# Nanobody substitutions against a gammaproteobacterial histidine kinase

The target is a histidine kinase from Gammaproteobacteria, possibly a single domain of it: MTKVVLYDWQPGFNKVALNRLLRNQANYSLASAKQAVDSLLEGKSLEIVVDSAYRPKAFLNDAISLGAVGKIITREQNEQLAEIRTLVAKMLETEAARLSQVKEIELV

The starting nanobody, numbered sequentially like the target: DVQLQASGGGSVQAGGSLRLSCVASQNIFAFSRLGWYRQVPGSQRERVALIDGSSTTYAGSVEGRFTISRDNAKNSIYLQMNNLKPEDSAVYYCRAASELSYWGQGTQVTVSS

Predicted structure:
């Protein structure tokens, strides 16, 4: 599954046109498109899932022409990122278990 | 994985200066966009300064008064804020971004009139 990630914007960014692009090409509602554009302005990343390789490139090129900044993440990169997220979650879970064990020892 | 630690905030009189620092736990060369944002409670977060490669960009309200810089050897991003105004009072956040983005925890700036 190929994703388009928009993660920033440049001066001259066209909010209205990006809202329209999201609604027309990525199946966003008016409300969700507005929320997405506002999130991008706040520095939050948007992950847009596209079913076709041609649509991701075309979508990204259109978004860039409107002043968005983004990248296409390939299937392999998505799997690598998912593996990293899983490892980080596991490390955080292990650290929480270790801290709980330390607490138990101190109480005895 | 990448942690950003923001510091340098505080209280200052109008017309004063502050220098914010943001130290990354890992090499910031990996990020194409380095920036400072600010937020007043109840308002949307606003980007005030950006480094994009060799280019810098500022919000109009701070242009000429604020300067963003980086020190790659120290994995650090700075914001020099001069001629501060009460309307500059906010929590300031640093950001390092590419397809992934990371945020500092914020540092409070308060400017008294």
């Amino acid at each position: 599954m190929t994703k388009v990630v928009l993660y920033d914007w440049q001066p001259g960014f066209n909010k209205v046109a990006l809202n329209r692009l999201l609604r027309n090409q990525a199946n966003y509602s008016l409300a969700s498109a507005k929320q997405a554009v506002d999130s991008l302005l706040e520095g939050k990343s948007l992950e847009i899932v596209v079913d076709s390789a041609y649509r991701p490139k075309a979508f990204l090129n259109d978004a860039i022409s409107l002043g968005a900044v983004g990248k296409i993440i390939t299937r392999e990169q998505n799997e690598q990122l998912a593996e990293i997220r899983t490892l980080v979650a596991k490390m955080l879970e292990t650290e929480a278990a270790r801290l709980s064990q330390v607490k138990e020892i101190e109480l005895v | 994985d990448v942690q950003l630690q923001a510091s340098g905030g505080g209280s200052v009189q109008a017309g004063g200066s502050l220098r914010l620092s943001c130290v990354a736990s890992q090499n910031i060369f990996a990020f194409s966009r380095l920036g400072w944002y600010r937020q007043v409670p109840g308002s949307q977060r606003e980007r005030v300064a950006l480094i994009d490669g060799s280019s810098t960009t500022y919000a109009g309200s701070v242009e000429g008064r604020f300067t963003i810089s980086r020190d790659n050897a120290k994995n650090s991003i700075y914001l020099q804020m001069n001629n501060l105004k009460p309307e500059d009072s906010a929590v300031y956040y640093c950001r390092a971004a590419s397809e992934l983005s990371y945020w500092g925890q914020g540092t409070q700036v308060t400017v008294s009139s």

All structures and binding outcomes here are computed predictions, not experimental measurements.

## The CDR3 loop

The first mutant carries E99F in the binder's CDR3, where the glutamate lies against target K71 and I73 and forms a salt bridge with K71. Predicted binding is stronger, making this the best design so far. The phenylalanine keeps both neighbors and adds target Y7 and L81, while binder S98 gains a backbone hydrogen bond to Y7. Covering this largely nonpolar patch appears to be worth more than the salt bridge.

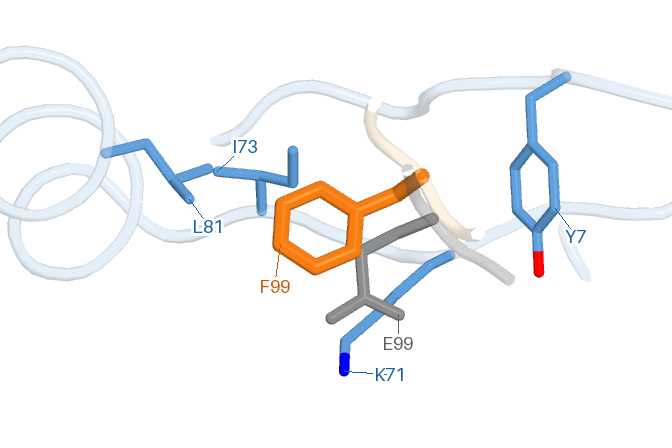
E99F with target Y7, K71, I73 and L81, showing the old side chain in gray, the new one in orange and target residues in blue. Only one of the repeated predictions is pictured each time, with dashes for its possible hydrogen bonds; the discussion ignores those that don't recur across predictions.

Next comes R95L+L100Y. Binder R95 forms a salt bridge with target D8 and hydrogen bonds to the backbone of Y7 and G43, while binder L100 rests on target L81. Computed binding drops sharply, and no reliable complex emerges. Leucine cannot make the arginine's polar bonds, a plausible cause, although the tyrosine may also contribute.

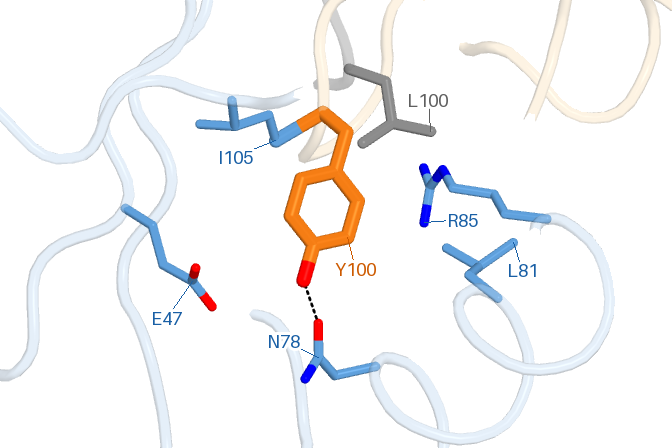
L100Y with target E47, N78, L81, R85 and I105.

S101T alters a binder serine that only grazes target G43 and S45. Predicted binding is essentially unchanged, so the serine stays. The threonine brushes target Y7 and S45, probably too lightly for its extra methyl group to matter.

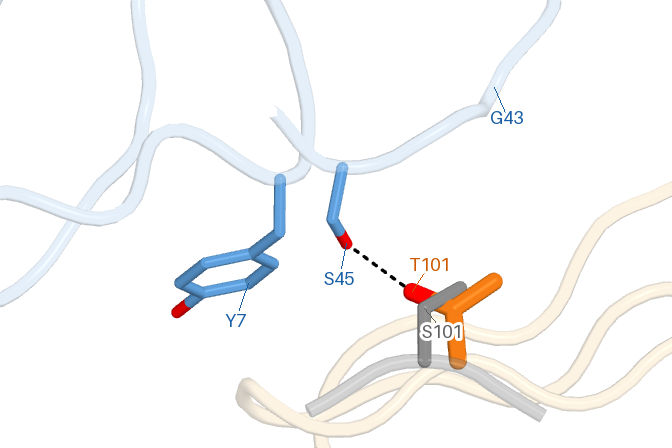
S101T with target Y7, G43 and S45.

L100N+S101L replaces both the leucine on target L81 and that lightly engaged serine. The pair is expected to hurt and is dropped. Binder N100 finds no lasting contact, while L101 settles against target Y7 and S45. Binder F99 gains a backbone hydrogen bond to target K71, but the one from S98 to Y7 disappears. The new contacts may not repay the lost ones, though neither substitution can be blamed alone.

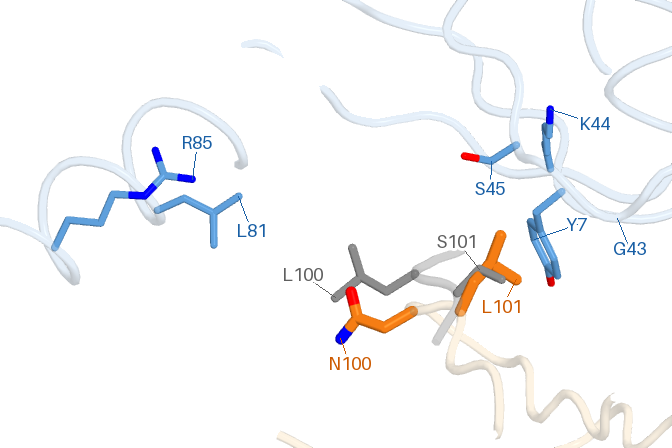
L100N+S101L with target Y7, G43, K44, S45, L81 and R85.

A97S+L100P changes a binder alanine that just reaches target Y7, along with the leucine on L81. Computed binding goes up, and this mutant becomes the best design so far. Binder S97 presses against target D8 and hydrogen bonds to it, whereas P100 only skims L81. The nanobody shifts: its F99 adds target V5 and S45, its Q44 gains a hydrogen bond to target E42, and its S98 loses the bond to Y7. The serine's hydroxyl, a stiffer loop from the proline, or both could be responsible.

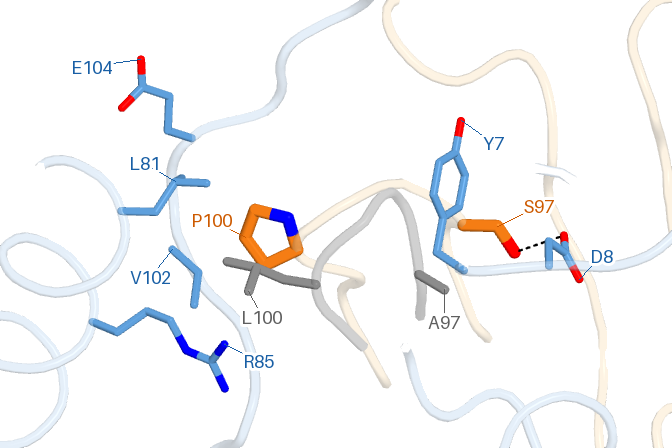
A97S+L100P with target Y7, D8, L81, R85, V102 and E104.

## CDR1, CDR2 and their CDR3 neighbors

R33P+P100L restores the leucine in place of the proline skimming target L81 and changes an arginine in CDR1. Binder R33 lies against target D8 and V69, with a salt bridge to D8 and a hydrogen bond to the W9 backbone. Predicted binding is far weaker, with no convincing placement of the nanobody. Since earlier designs accommodate L100, suspicion falls on R33P, which removes those polar bonds and constrains the backbone.

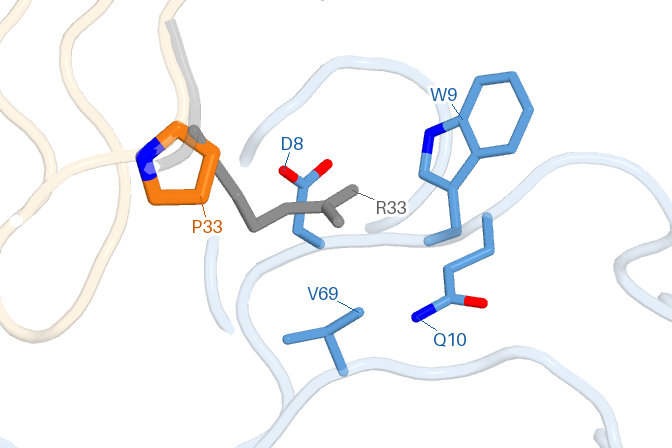
R33P, overlaid on the earlier design's pose, with target D8, W9, Q10 and V69.

In CDR2, D52E lengthens a binder aspartate that has no consistent target contact. Computed binding holds about level, and the substitution is not kept. The glutamate only brushes target Q10, suggesting a position at the fringe of the interface.

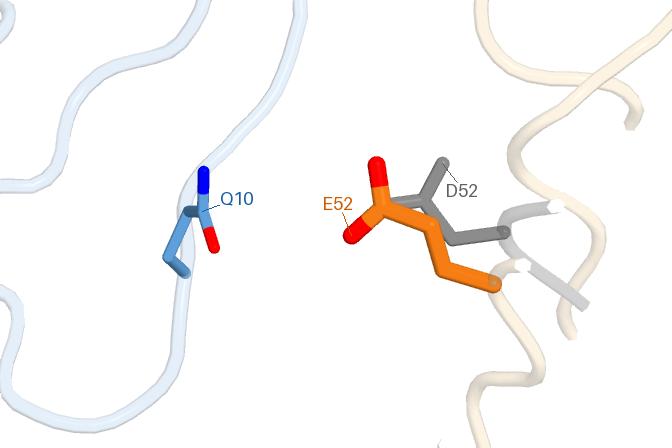
D52E with target Q10.

F99Q replaces the binder ring that now contacts target V5, Y7, S45, E47, K71, I73 and L81. This is expected to hurt badly, and the modelled complex becomes unreliable. Glutamine offers neither the ring's broad surface nor the original glutamate's charge for K71, which may leave it with no good hold on the patch.

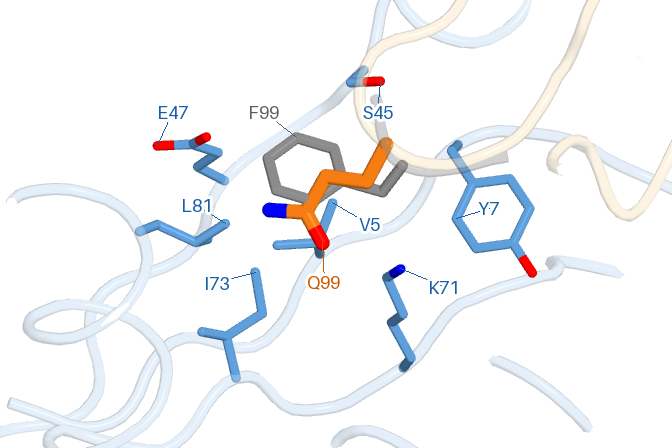
F99Q with target V5, Y7, S45, E47, K71, I73 and L81.

R33N changes only the CDR1 arginine that bonds to target D8 and W9. Computed binding goes down steeply, and no dependable pose is found. Asparagine is polar but short and neutral, so the arginine's reach and charge are probably what count.

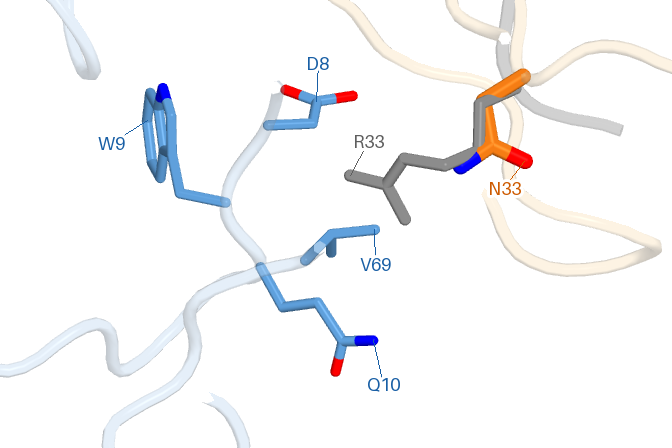
R33N, overlaid on the earlier design's pose, with target D8, W9, Q10 and V69.

S98W+S101D replaces two CDR3 serines, the first grazing target Y7 and S45 and the second lacking a stable contact in this model. Predicted binding is much weaker, and the nanobody cannot be placed with confidence. The old contacts do not explain this. Tryptophan might crowd the loop, or aspartate might be unwelcome near an acidic target surface.

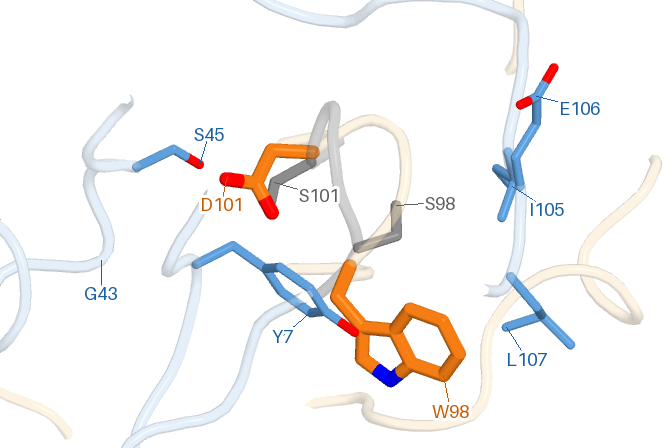
S98W+S101D, overlaid on the earlier design's pose, with target Y7, G43, S45, I105, E106 and L107.

R33Y puts an aromatic ring in place of the binder arginine on target D8, W9 and V69. The result is a large fall in computed binding, with no trustworthy pose. Tyrosine has size and a hydrogen-bond donor but, like asparagine and proline, no positive charge to pair with D8.

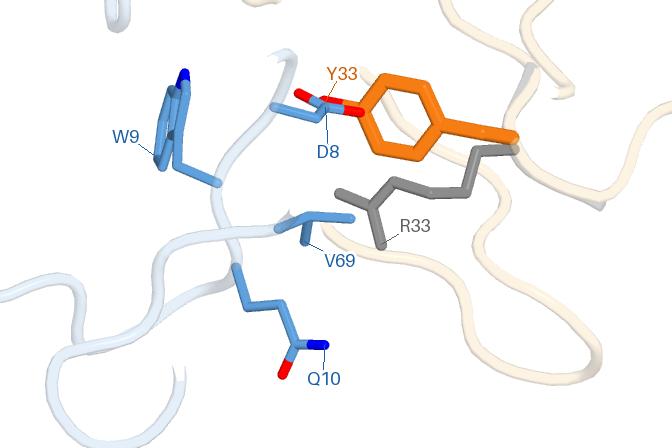
R33Y, overlaid on the earlier design's pose, with target D8, W9, Q10 and V69.

T57K+R95T changes a CDR2 threonine resting on target P11 and the CDR3 arginine bonded to target Y7, D8 and G43. Together they are expected to hurt severely, and they yield no credible complex. Both mutants lacking R95 fare this way, which suggests it is an anchor, but each carries a second substitution.

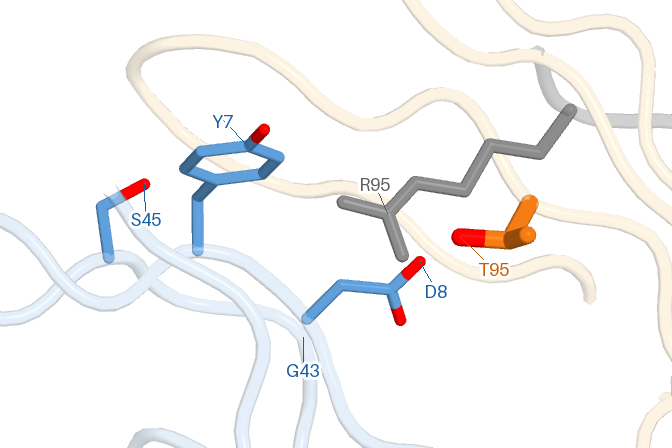
R95T with target Y7, D8, G43 and S45.

## Around the CDR3 contact patch and in CDR1

F99Y adds a hydroxyl to the binder ring lying among target V5, Y7, S45, E47, K71, I73 and L81. The substitution is expected to help and is carried into the best design so far. The tyrosine keeps all those contacts except L81 and forms hydrogen bonds to target E47 and R85, although binder Q44 loses its bond to target E42. A hydroxyl can both donate and accept, so tyrosine seems well suited to a nonpolar patch with a charged rim.

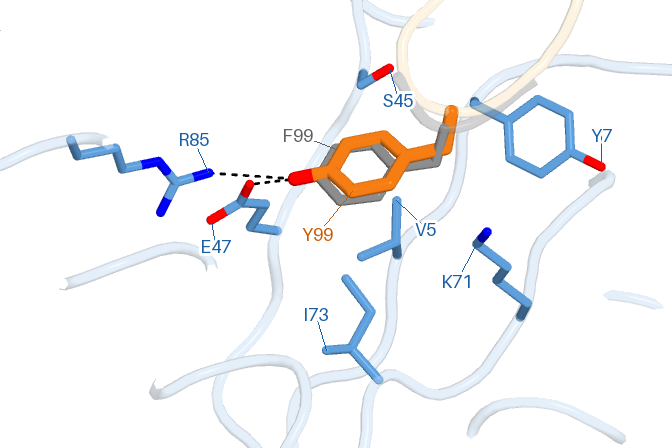
F99Y with target V5, Y7, S45, E47, K71, I73 and R85.

A30R alters a CDR1 alanine that makes no regular contact with the target. Predicted binding is about the same, and the alanine remains. The arginine finds no lasting partner either, so positive charge seems of little use unless it reaches one.

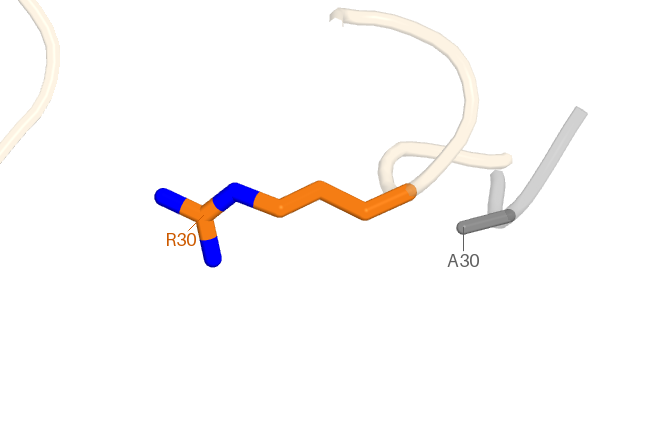
A30R, with no target residue close enough to be drawn.

S97L replaces the binder serine that hydrogen bonds to target D8. Computed binding goes down a long way. The leucine still touches D8 but cannot hydrogen bond to it. Binder R95 also loses its salt bridge to D8, R33 its packing against D8, and Y37 its packing against target E42. Since alanine and serine both fit here, the larger nonpolar side chain probably disrupts the cluster around the aspartate.

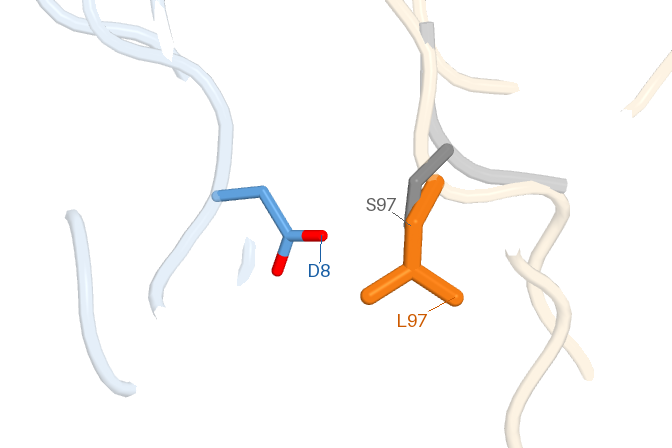
S97L with target D8.

S101R introduces a long, charged side chain where the binder serine now just grazes target Y7. Predicted binding is far weaker, and no reliable pose is obtained. So slight a contact cannot account for the loss. Limited room is one possibility, given that threonine is tolerated and the mutant containing leucine here also does worse.

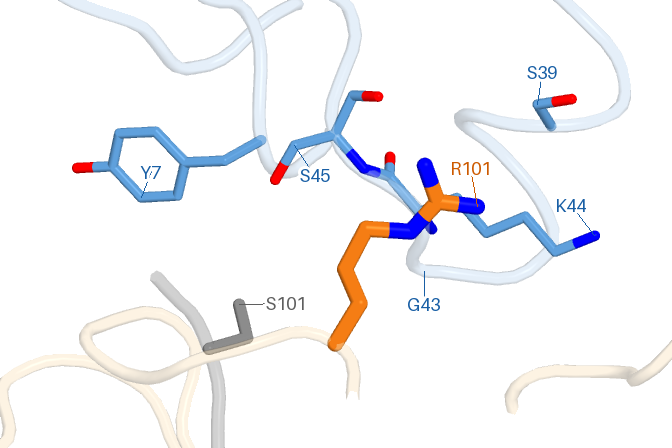
S101R, overlaid on the earlier design's pose, with target Y7, S39, G43, K44 and S45.

## The resulting interface

The best design overall carries A97S+E99Y+L100P. Its predicted binding is much stronger than that of the starting nanobody, and its interface is modelled with moderate confidence.

Its sequence is: DVQLQASGGGSVQAGGSLRLSCVASQNIFAFSRLGWYRQVPGSQRERVALIDGSSTTYAGSVEGRFTISRDNAKNSIYLQMNNLKPEDSAVYYCRASSYPSYWGQGTQVTVSS

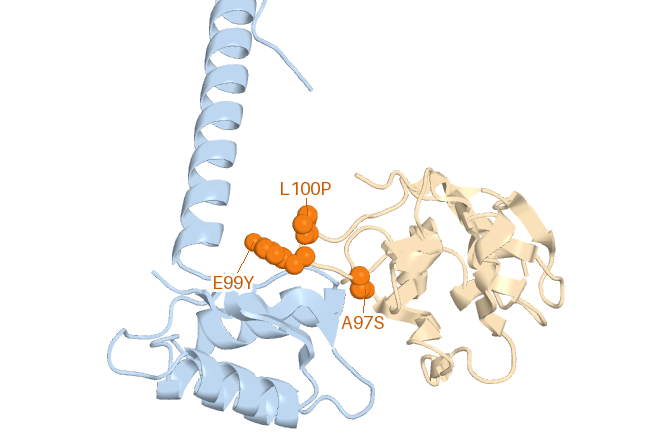
The final complex, with the target in pale blue, the binder in pale orange and side chains that differ from the start as orange spheres.

## What this target wants from a binder

The predictions favor positive charge and hydrogen-bond donors around target D8. Binder R33, R47 and R95 all form salt bridges to it and also bond to the nearby target backbone. The case for arginine is clearest at 33, rests on double mutants at 95 and is untested at 47. Position 97 suits a small residue, with serine supplying another bond to D8.

At binder position 99, the models prefer an aromatic ring over target V5, Y7, K71 and I73, ideally a tyrosine that also reaches E47 and R85. Proline at 100 is favored in combination with S97. Binder Y37, Q44, R45 and W103 cover target D38, E42 and G43, and binder T57 rests on target P11, though none is tested alone.

The predictions argue against removing the arginines at 33 and 95, placing glutamine at 99, or adding bulk at 97 or 101, and possibly at 98. The substitutions tried at peripheral positions 30 and 52 offer no computed gain.